# Substitutions in a minibinder against a Mucorales cyclin-domain protein

The surface this binder covers combines an exposed loop with a largely hydrophobic patch between helices, bordered by several basic side chains. It belongs to a cyclin N-terminal domain-containing protein from Mucorales, and the binder is a helical miniprotein of 71 residues.

Target sequence: MIQQQAPTFNFLIIQPFVRPKNQKNNPCTKKSLPSVLIDFTAMTLCELLPTRRTIKEGRSLPELLFFVQKITHQAEINCRTLLVALIYLQRAKSHLPRRAVGCDDTAHRMFLGALLLASKFLKDSAWTTTTLTNRQLFHHCNGLFSMEEIYQLEKAFLKLIRYNCWLDDKDLNDFVLFHRQDFSI

Starting binder: SSADAELLKGKTLADLAEFAEILKTFGWSPDVEVDDYEGEPQEKMLILALFAAQTPEQRAKTERKLARKRQ

Backbone model:
């Protein structure tokens, strides 16, 4: 008989064990994410844009890097949440047609959709103390997207991955191991 | 025979319209005008659906982009 145990996933490779909230001496609660992970996220988003990713009507790669870094820092997104968002972006990539091209904020829109879903999945199934609501994200975006746009991004991303939000420890470990060279590990 | 043809296999017109709305929400747009598309019928219908899903502003922007690409 299973009592009220946490979900079965375990990220020994990805993150140090996060101590229960009643143990406050853990220095791993730093708000900074590794730059290699921020860089990988921006590159993943760029790879969704098979053509025309650097044109004068589009936003530059340095701006995209800044956007990812800013949002993850301000929303206090932890490593686990960003890794889940990256997995969702990979799932979304398999459903994108090659005949379509992005616009100047397609990468930003894809990132926000993936991040919202990742935060909500982990809220339901993980020990995280942070949750990202649509209103919080609206605030962090500093007027770039309306509340309605953010709601539509969340809904559309969910449909794009065909509601396939579930993942476990194996999925996360496999993802990190597959990309170990990109993560410098 | 293309990856897009396999992705679109079996989709109805309603499925394609919904898919186009999803793509529009993220700002994805057609990379070719309908009259210039020479591929599979399902892909042509997706291109049509993408244009139909766009707002007038988005469509004008897409058409200007495609016109510049052709010149």
């Amino acid at each position: 008989m299973i009592q009220q145990q946490a979900p079965t996933f375990n990220f020994l490779i990805i993150q140090p064990f996060v101590r229960p909230k009643n143990q406050k001496n853990n220095p791993c609660t730093k708000k900074s994410l590794p730059s290699v992970l921020i860089d990988f996220t921006a590159m993943t988003l760029c790879e969704l844009l098979p053509t025309r990713r650097t044109i004068k009507e589009g936003r530059s790669l340095p701006e995209l890097l800044f956007f990812v870094q800013k949002i993850t820092h301000q929303a206090e997104i932890n490593c686990r949440t960003l890794l889940v968002a990256l997995i969702y972006l990979q799932r979304a990539k398999s459903h994108l047609p090659r005949r379509a091209v992005g616009c100047d904020d397609t990468a930003h829109r894809m990132f926000l959709g993936a991040l919202l879903l990742a935060s909500k999945f982990l809220k339901d199934s993980a020990w995280t103390t942070t949750t990202l609501t649509n209103r919080q994200l609206f605030h962090h975006c500093n007027g770039l997207f309306s509340m309605e746009e953010i709601y539509q991004l969340e809904k559309a991303f969910l449909k794009l991955i065909r509601y396939n939000c579930w993942l476990d420890d194996k999925d996360l470990n496999d993802f990190v191991l597959f990309h170990r060279q990109d993560f410098s590990i | 025979s293309s990856a897009d043809a396999e992705l679109l296999k079996g989709k109805t017109l309603a499925d394609l319209a919904e898919f186009a709305e999803i793509l529009k929400t993220f700002g994805w747009s057609p990379d070719v005008e309908v009259d210039d598309y020479e591929g599979e019928p399902q892909e042509k219908m997706l291109i049509l659906a993408l244009f139909a899903a766009q707002t007038p502003e988005q469509r004008a922007k897409t058409e200007r982009k495609l016109a510049r690409k052709r010149q």

In the starting model, the binder's second helix lays Ile22, Thr25 and Phe26 against the target's helices. The loop after it, including Trp28, runs along target residues 96–102, while the first helix sits beside target Pro97. All structures here are computed, and every binding outcome is a prediction drawn from them, not a measurement. Each variant is built on the running best and compared with it.

## Thr25→Gln/Phe26→Val/Gly27→Ile

This combination is expected to weaken the complex severely. The model no longer places the binder reliably, so only the old contacts can guide us. Binder Phe26 lies among target Arg109, Met110, Leu153, Ala156 and Phe157, and Thr25 rests on Gln152, Leu153 and Ala156. Valine probably cannot fill the ring's space, and isoleucine may crowd the turn at Gly27, but the three effects cannot be separated.

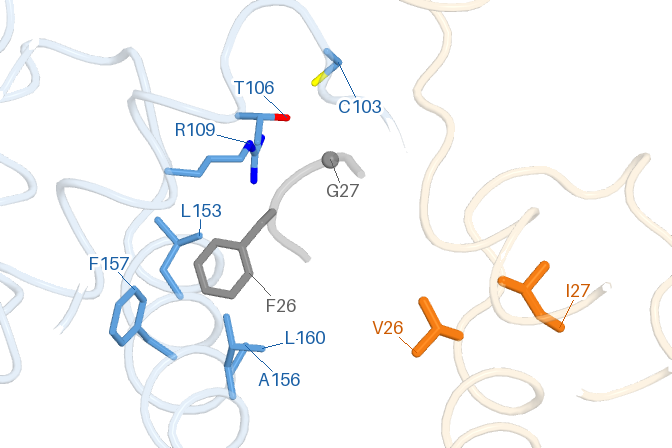
Phe26→Val and Gly27→Ile laid onto the earlier pose near target Thr106, Arg109 and Phe157, with old side chains gray, new ones orange and target residues blue. In every panel, a dashed line is a polar contact in that particular model; some don't hold up in repeat predictions, and the text doesn't count them.

## Glu18→Gly/Gly27→Tyr/Leu46→Gln

This variant should bind far less avidly than the running best. Again there is no trustworthy pose. Binder Gly27 skims target residues 101–103, Thr106 and Arg109, where a ring may not fit. Glycine at 18 could also destabilize the second helix, and glutamine at 46 puts a polar group where leucine meets target Pro97.

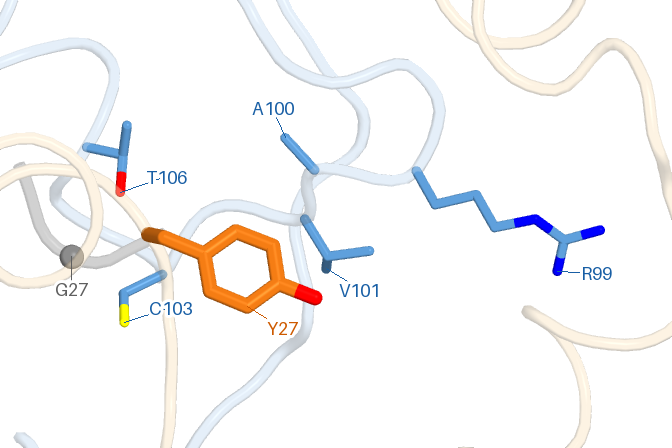
Gly27→Tyr beside target Val101, Cys103 and Thr106.

## Lys11→Met

Lys11→Met seems, in the model, to help binding. Binder Lys11 holds a positive charge close to target Arg162, whereas methionine is neutral and only grazes it. With no substantial new contact, relief of repulsion is the likely explanation. This variant becomes the running best.

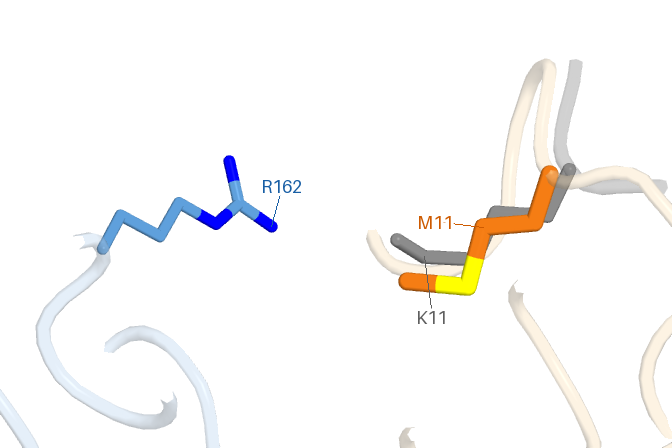
Lys11→Met next to target Arg162.

## Leu7→Trp

Following Leu7→Trp, the binder is predicted to bind much more weakly. Leucine fits against target His95 and Pro97, but the indole lies on Arg162 instead. Binder Asp4 also loses its contact with Pro97 and its hydrogen bond to the Arg99 backbone, suggesting that the bulk displaces the first helix. A new salt bridge from binder Glu43 to target Arg98 does not compensate.

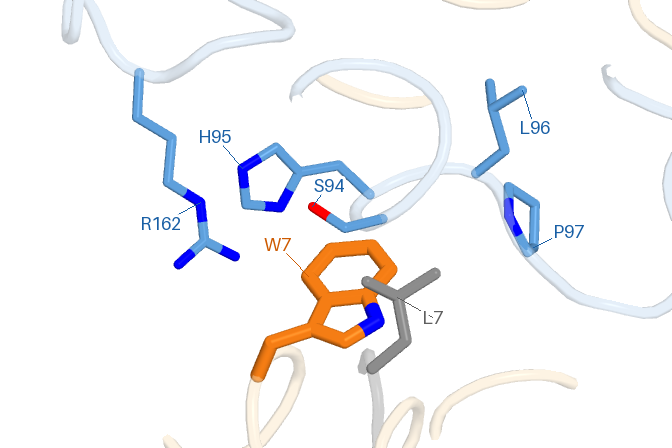
Leu7→Trp among target His95, Pro97 and Arg162.

## Ser29→Leu/Leu46→Ile/Arg68→Gln

These substitutions are expected to weaken the complex. The contacts hardly explain why. Binder residue 29 keeps its backbone hydrogen bond with target Val101, Ile46 still meets Pro97, and Gln68 gives up only a marginal contact with target Glu57. Binder Gly27 even gains a backbone hydrogen bond to Thr106.

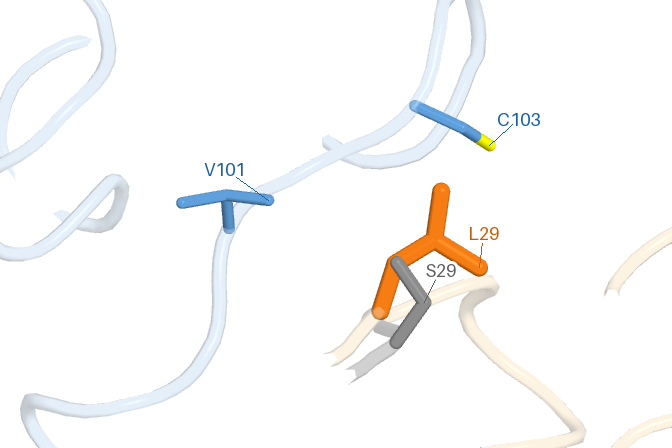
Ser29→Leu near target Val101 and Cys103.

## Leu7→Phe

The Leu7→Phe variant should bind less avidly than the running best. Like tryptophan, phenylalanine leaves target His95 and Pro97 for Arg162, and binder Asp4 loses the same two contacts. The smaller ring costs less, but both results suggest that this site suits a compact aliphatic side chain.

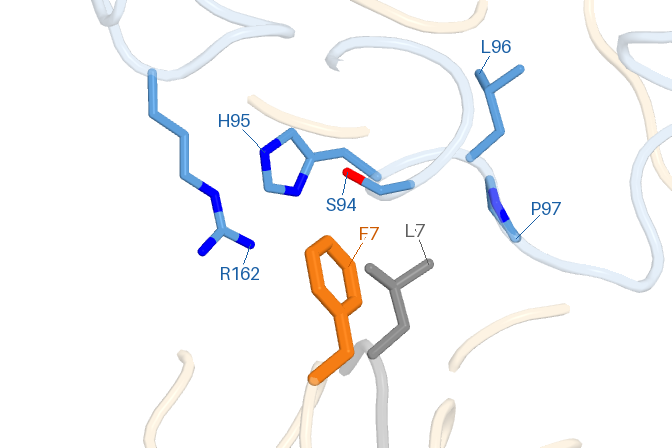
Leu7→Phe with target His95, Pro97 and Arg162.

## Trp28→Phe/Pro30→Ile/Pro41→Val

This set seems to improve predicted binding. Phe28 keeps most of tryptophan's contacts but no longer reaches target Leu48 and Leu49. Ile30 lies against target Arg99, which proline only brushed, and binder Asp36 gains packing and a salt bridge with that arginine. Val41 makes no lasting contact, and some interactions disappear, including binder Leu46 on target Pro97.

Replacing two prolines may let the binder settle differently around Arg99, though no single substitution can take the credit. All three are carried forward.

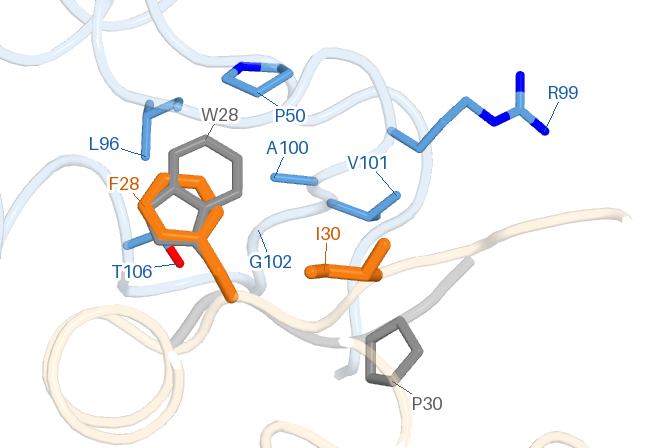
Trp28→Phe and Pro30→Ile along target Leu96, Arg99 and Val101.

## Glu38→Asp

Following Glu38→Asp, predicted binding is about as strong as before. Neither acid holds a steady contact with the target, and the charge is conserved. Elsewhere, binder Gly27 gains a backbone hydrogen bond with target Cys103, while Asp36 loses its packing on Arg99. The running best stands.

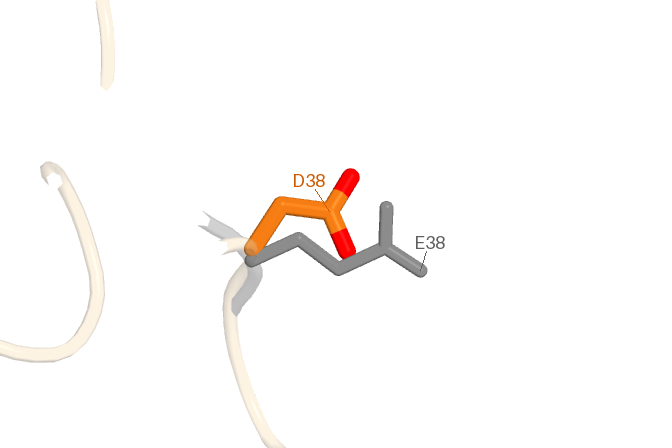
Glu38→Asp, with no target residue close enough to draw.

## Phe19→Leu/Glu38→Asp/Gln42→Arg

This combination is expected to loosen the complex. Binder Phe19 rests on target Pro97, whereas leucine merely grazes His95 and Leu160. Binder Asp4 also leaves Pro97, and the salt bridge from binder Glu18 to target Lys159 goes. Since Glu38→Asp is neutral alone and residue 42 has no steady contact, the missing ring is the likeliest cause, although it is not isolated.

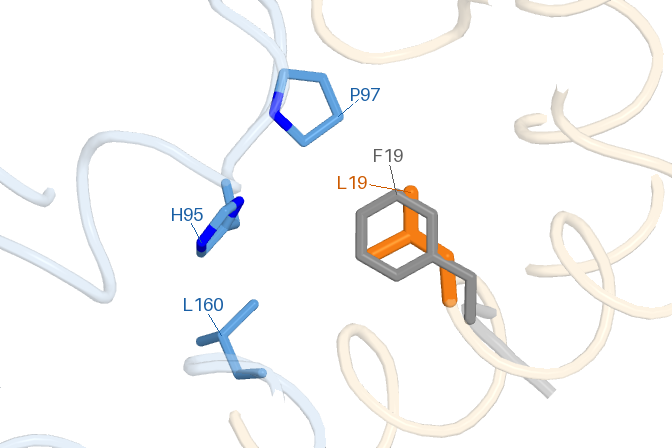
Phe19→Leu near target His95, Pro97 and Leu160.

## Phe19→Tyr/Lys24→Thr/Asp35→Glu

This variant should bind about as well as the running best. Tyr19 keeps a ring on target Pro97, and its hydroxyl allows a hydrogen bond to the His95 backbone. Binder Ile30 gains contact with Pro97 as Asp4 and Met45 lose theirs, and residues 24 and 35 stay off the interface. The result fits a preference for an aromatic at 19, but the variant is not kept.

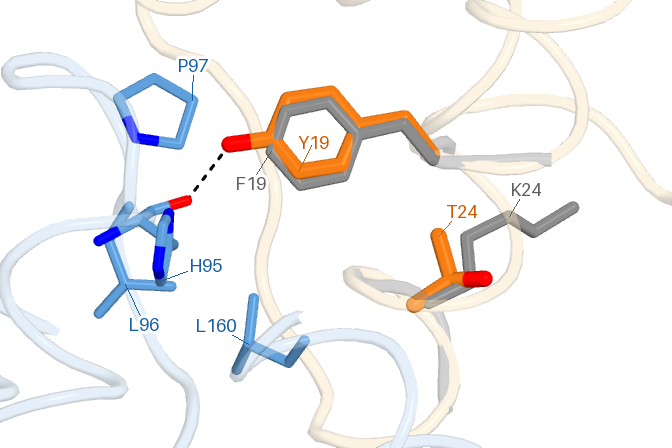
Phe19→Tyr and Lys24→Thr, with target His95, Pro97 and Leu160.

## Phe28→Trp/Gln54→Arg/Lys69→His

In the model, this set appears to help binding. The restored tryptophan trades target Pro50 for Leu48, Leu49 and Met110, and binder Ile30 now reaches Pro97, although two contacts with Arg99 are lost. Neither Arg54 nor His69 engages the target steadily.

Fuller occupation of the hydrophobic pocket is a plausible reason, and would imply that the earlier gain came despite Phe28. The two accompanying substitutions leave that unproven. This is the new running best.

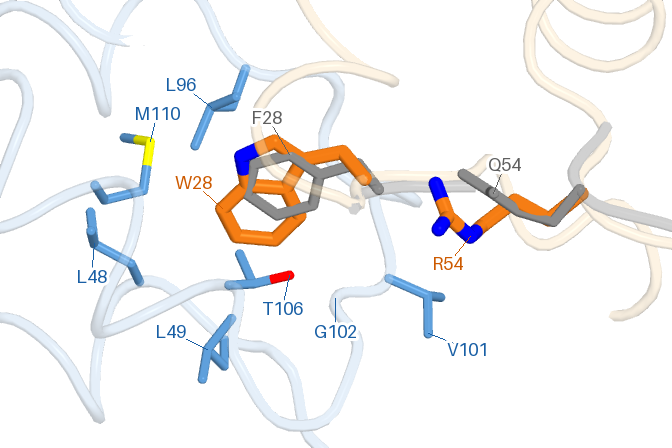
Phe28→Trp and Gln54→Arg, with target Leu48, Leu49, Leu96 and Met110.

## Ser29→Gly

After Ser29→Gly, the binder is predicted to hold the target much as before. The hydrogen bond with target Val101 runs from backbone to backbone and survives removal of the side chain, so the serine hydroxyl appears dispensable. The running best keeps Ser29.

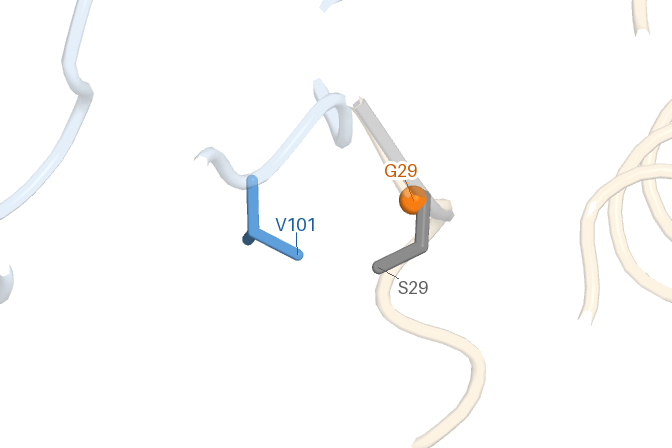
Ser29→Gly beside target Val101.

## Asp4→Phe/Ser29→Leu/Val34→His

These substitutions are expected to weaken the complex. Phe4 lies on target His95, Leu96 and Pro97, giving up aspartate's hydrogen bond to the Arg98 backbone. Binder Leu7 and Phe19 both leave Pro97, as though the new ring displaces them. His34 touches target Arg99 but loses valine's backbone hydrogen bond to it and its contact with Arg52. Leu29 keeps the Val101 bond, yet both variants carrying it fare worse, so it remains a suspect too.

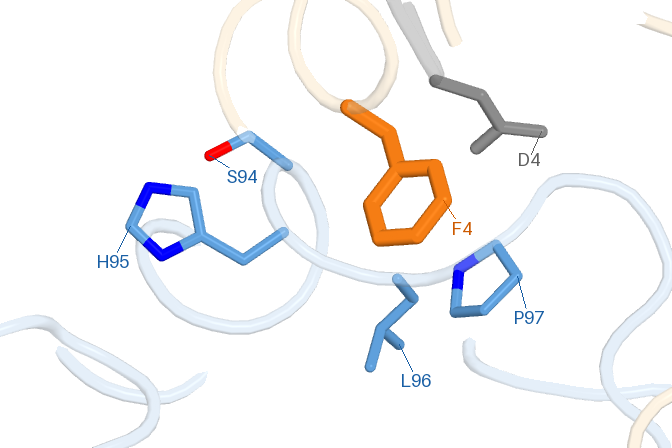
Asp4→Phe near target His95, Leu96 and Pro97, with the old binder laid onto the new pose.

## Ser1→Glu/Gly27→Asn/Val34→Gln

This variant should bind roughly as avidly as the running best. Asn27 meets target Cys103 and Arg109 and hydrogen-bonds to Asp105 and, through its backbone, to Thr106. Meanwhile Gln34 loses valine's contacts with target Arg52 and Arg99, and Glu1 makes none that last. Gains and losses may cancel, and nothing is carried forward. Position 27 can evidently accept a side chain, perhaps because asparagine tolerates glycine-like turn conformations.

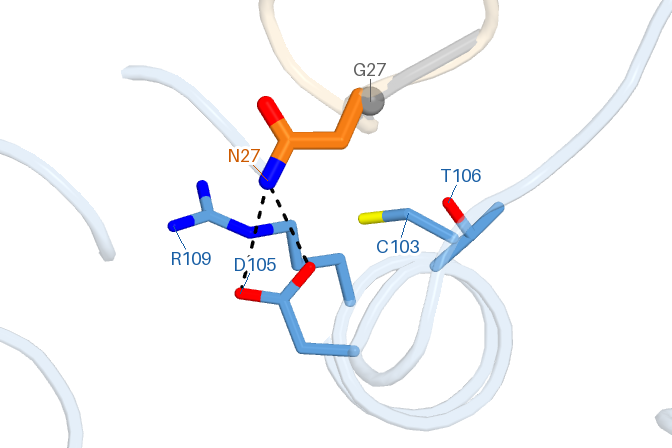
Gly27→Asn among target Cys103, Asp105, Thr106 and Arg109.

## Ile30→Leu

Ile30→Leu looks neutral for predicted binding. Leucine keeps the contacts with target Pro97 and Ala100 and adds Arg99, while binder Met45 slips off Pro97. Either aliphatic shape seems to serve, and Ile30 stays.

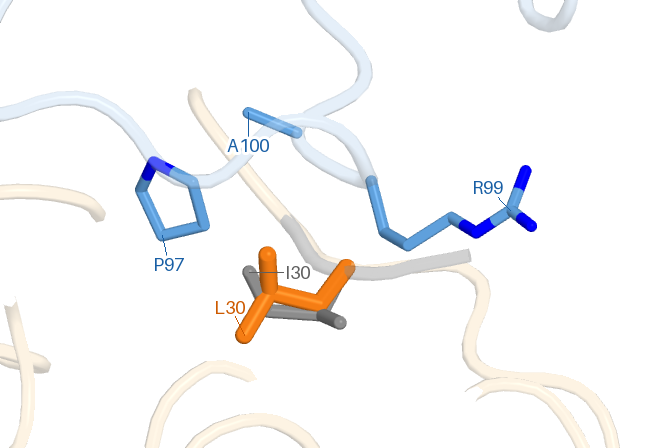
Ile30→Leu against target Pro97, Arg99 and Ala100.

## Trp28→Tyr

Following Trp28→Tyr, predicted binding is essentially unchanged. Tyrosine no longer packs against target Leu48 and Leu49, but it hydrogen-bonds to the Leu48 backbone and keeps the other pocket contacts, including Met110. The polar bond may offset the smaller ring. The running best retains tryptophan.

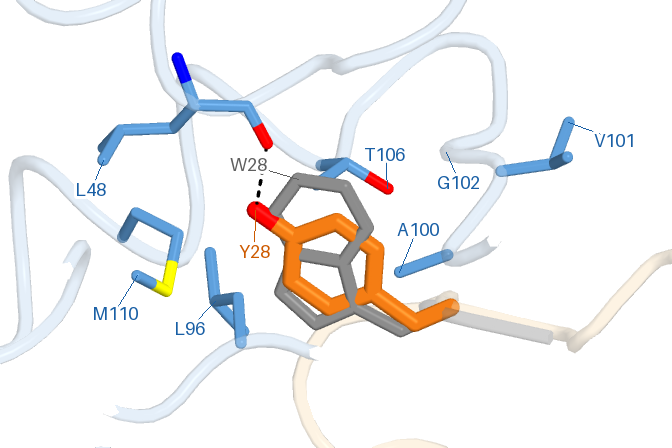
Trp28→Tyr among target Leu48, Leu96, Thr106 and Met110.

## The final design and what the target wants

The best design overall is the one produced by Phe28→Trp/Gln54→Arg/Lys69→His. Its net changes from the start are Lys11→Met/Pro30→Ile/Pro41→Val/Gln54→Arg/Lys69→His. It is predicted to bind far better than the starting binder, with a confidently modelled interface.

Final binder: SSADAELLKGMTLADLAEFAEILKTFGWSIDVEVDDYEGEVQEKMLILALFAARTPEQRAKTERKLARHRQ

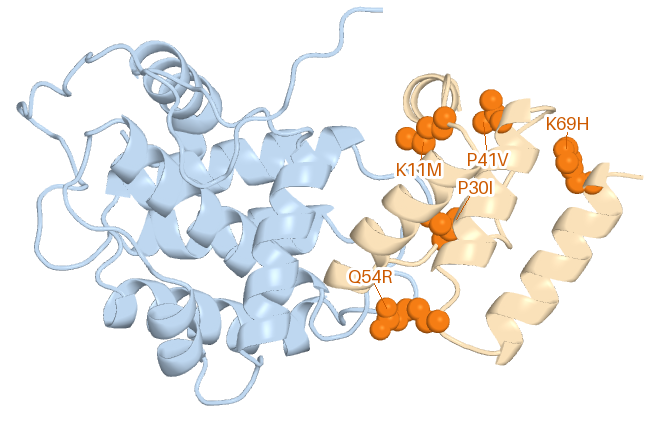
The final complex, with the target pale blue, the binder pale orange and side chains that differ from the start as orange spheres.

The predictions favor two aromatic anchors on the binder. Phe26, supported by Ile22 and Thr25, covers the helical patch around target Met110, Ala156 and Phe157, though it is never varied alone. Tryptophan or tyrosine at 28 fills the pocket beside target Leu48 and Leu96.

Around target Pro97, they favor a close hydrophobic cluster: leucine at binder positions 7 and 23, an aromatic at 19, and isoleucine or leucine at 30. Binder residues 29 and 31 pair with target Val101 and Arg99 through the backbone, so loop geometry probably matters there. At the basic rim, the best model has binder Asp4 by Arg98, Glu18 by Lys159 and a neutral residue 11 by Arg162.

The clearest things to avoid, on these predictions, are a positive charge at binder position 11 and a ring at 7. On less direct evidence from combined substitutions, they also argue against a ring at 4, smaller aliphatic residues at 19 or 26, bulky hydrophobes at 27, and leucine at 29.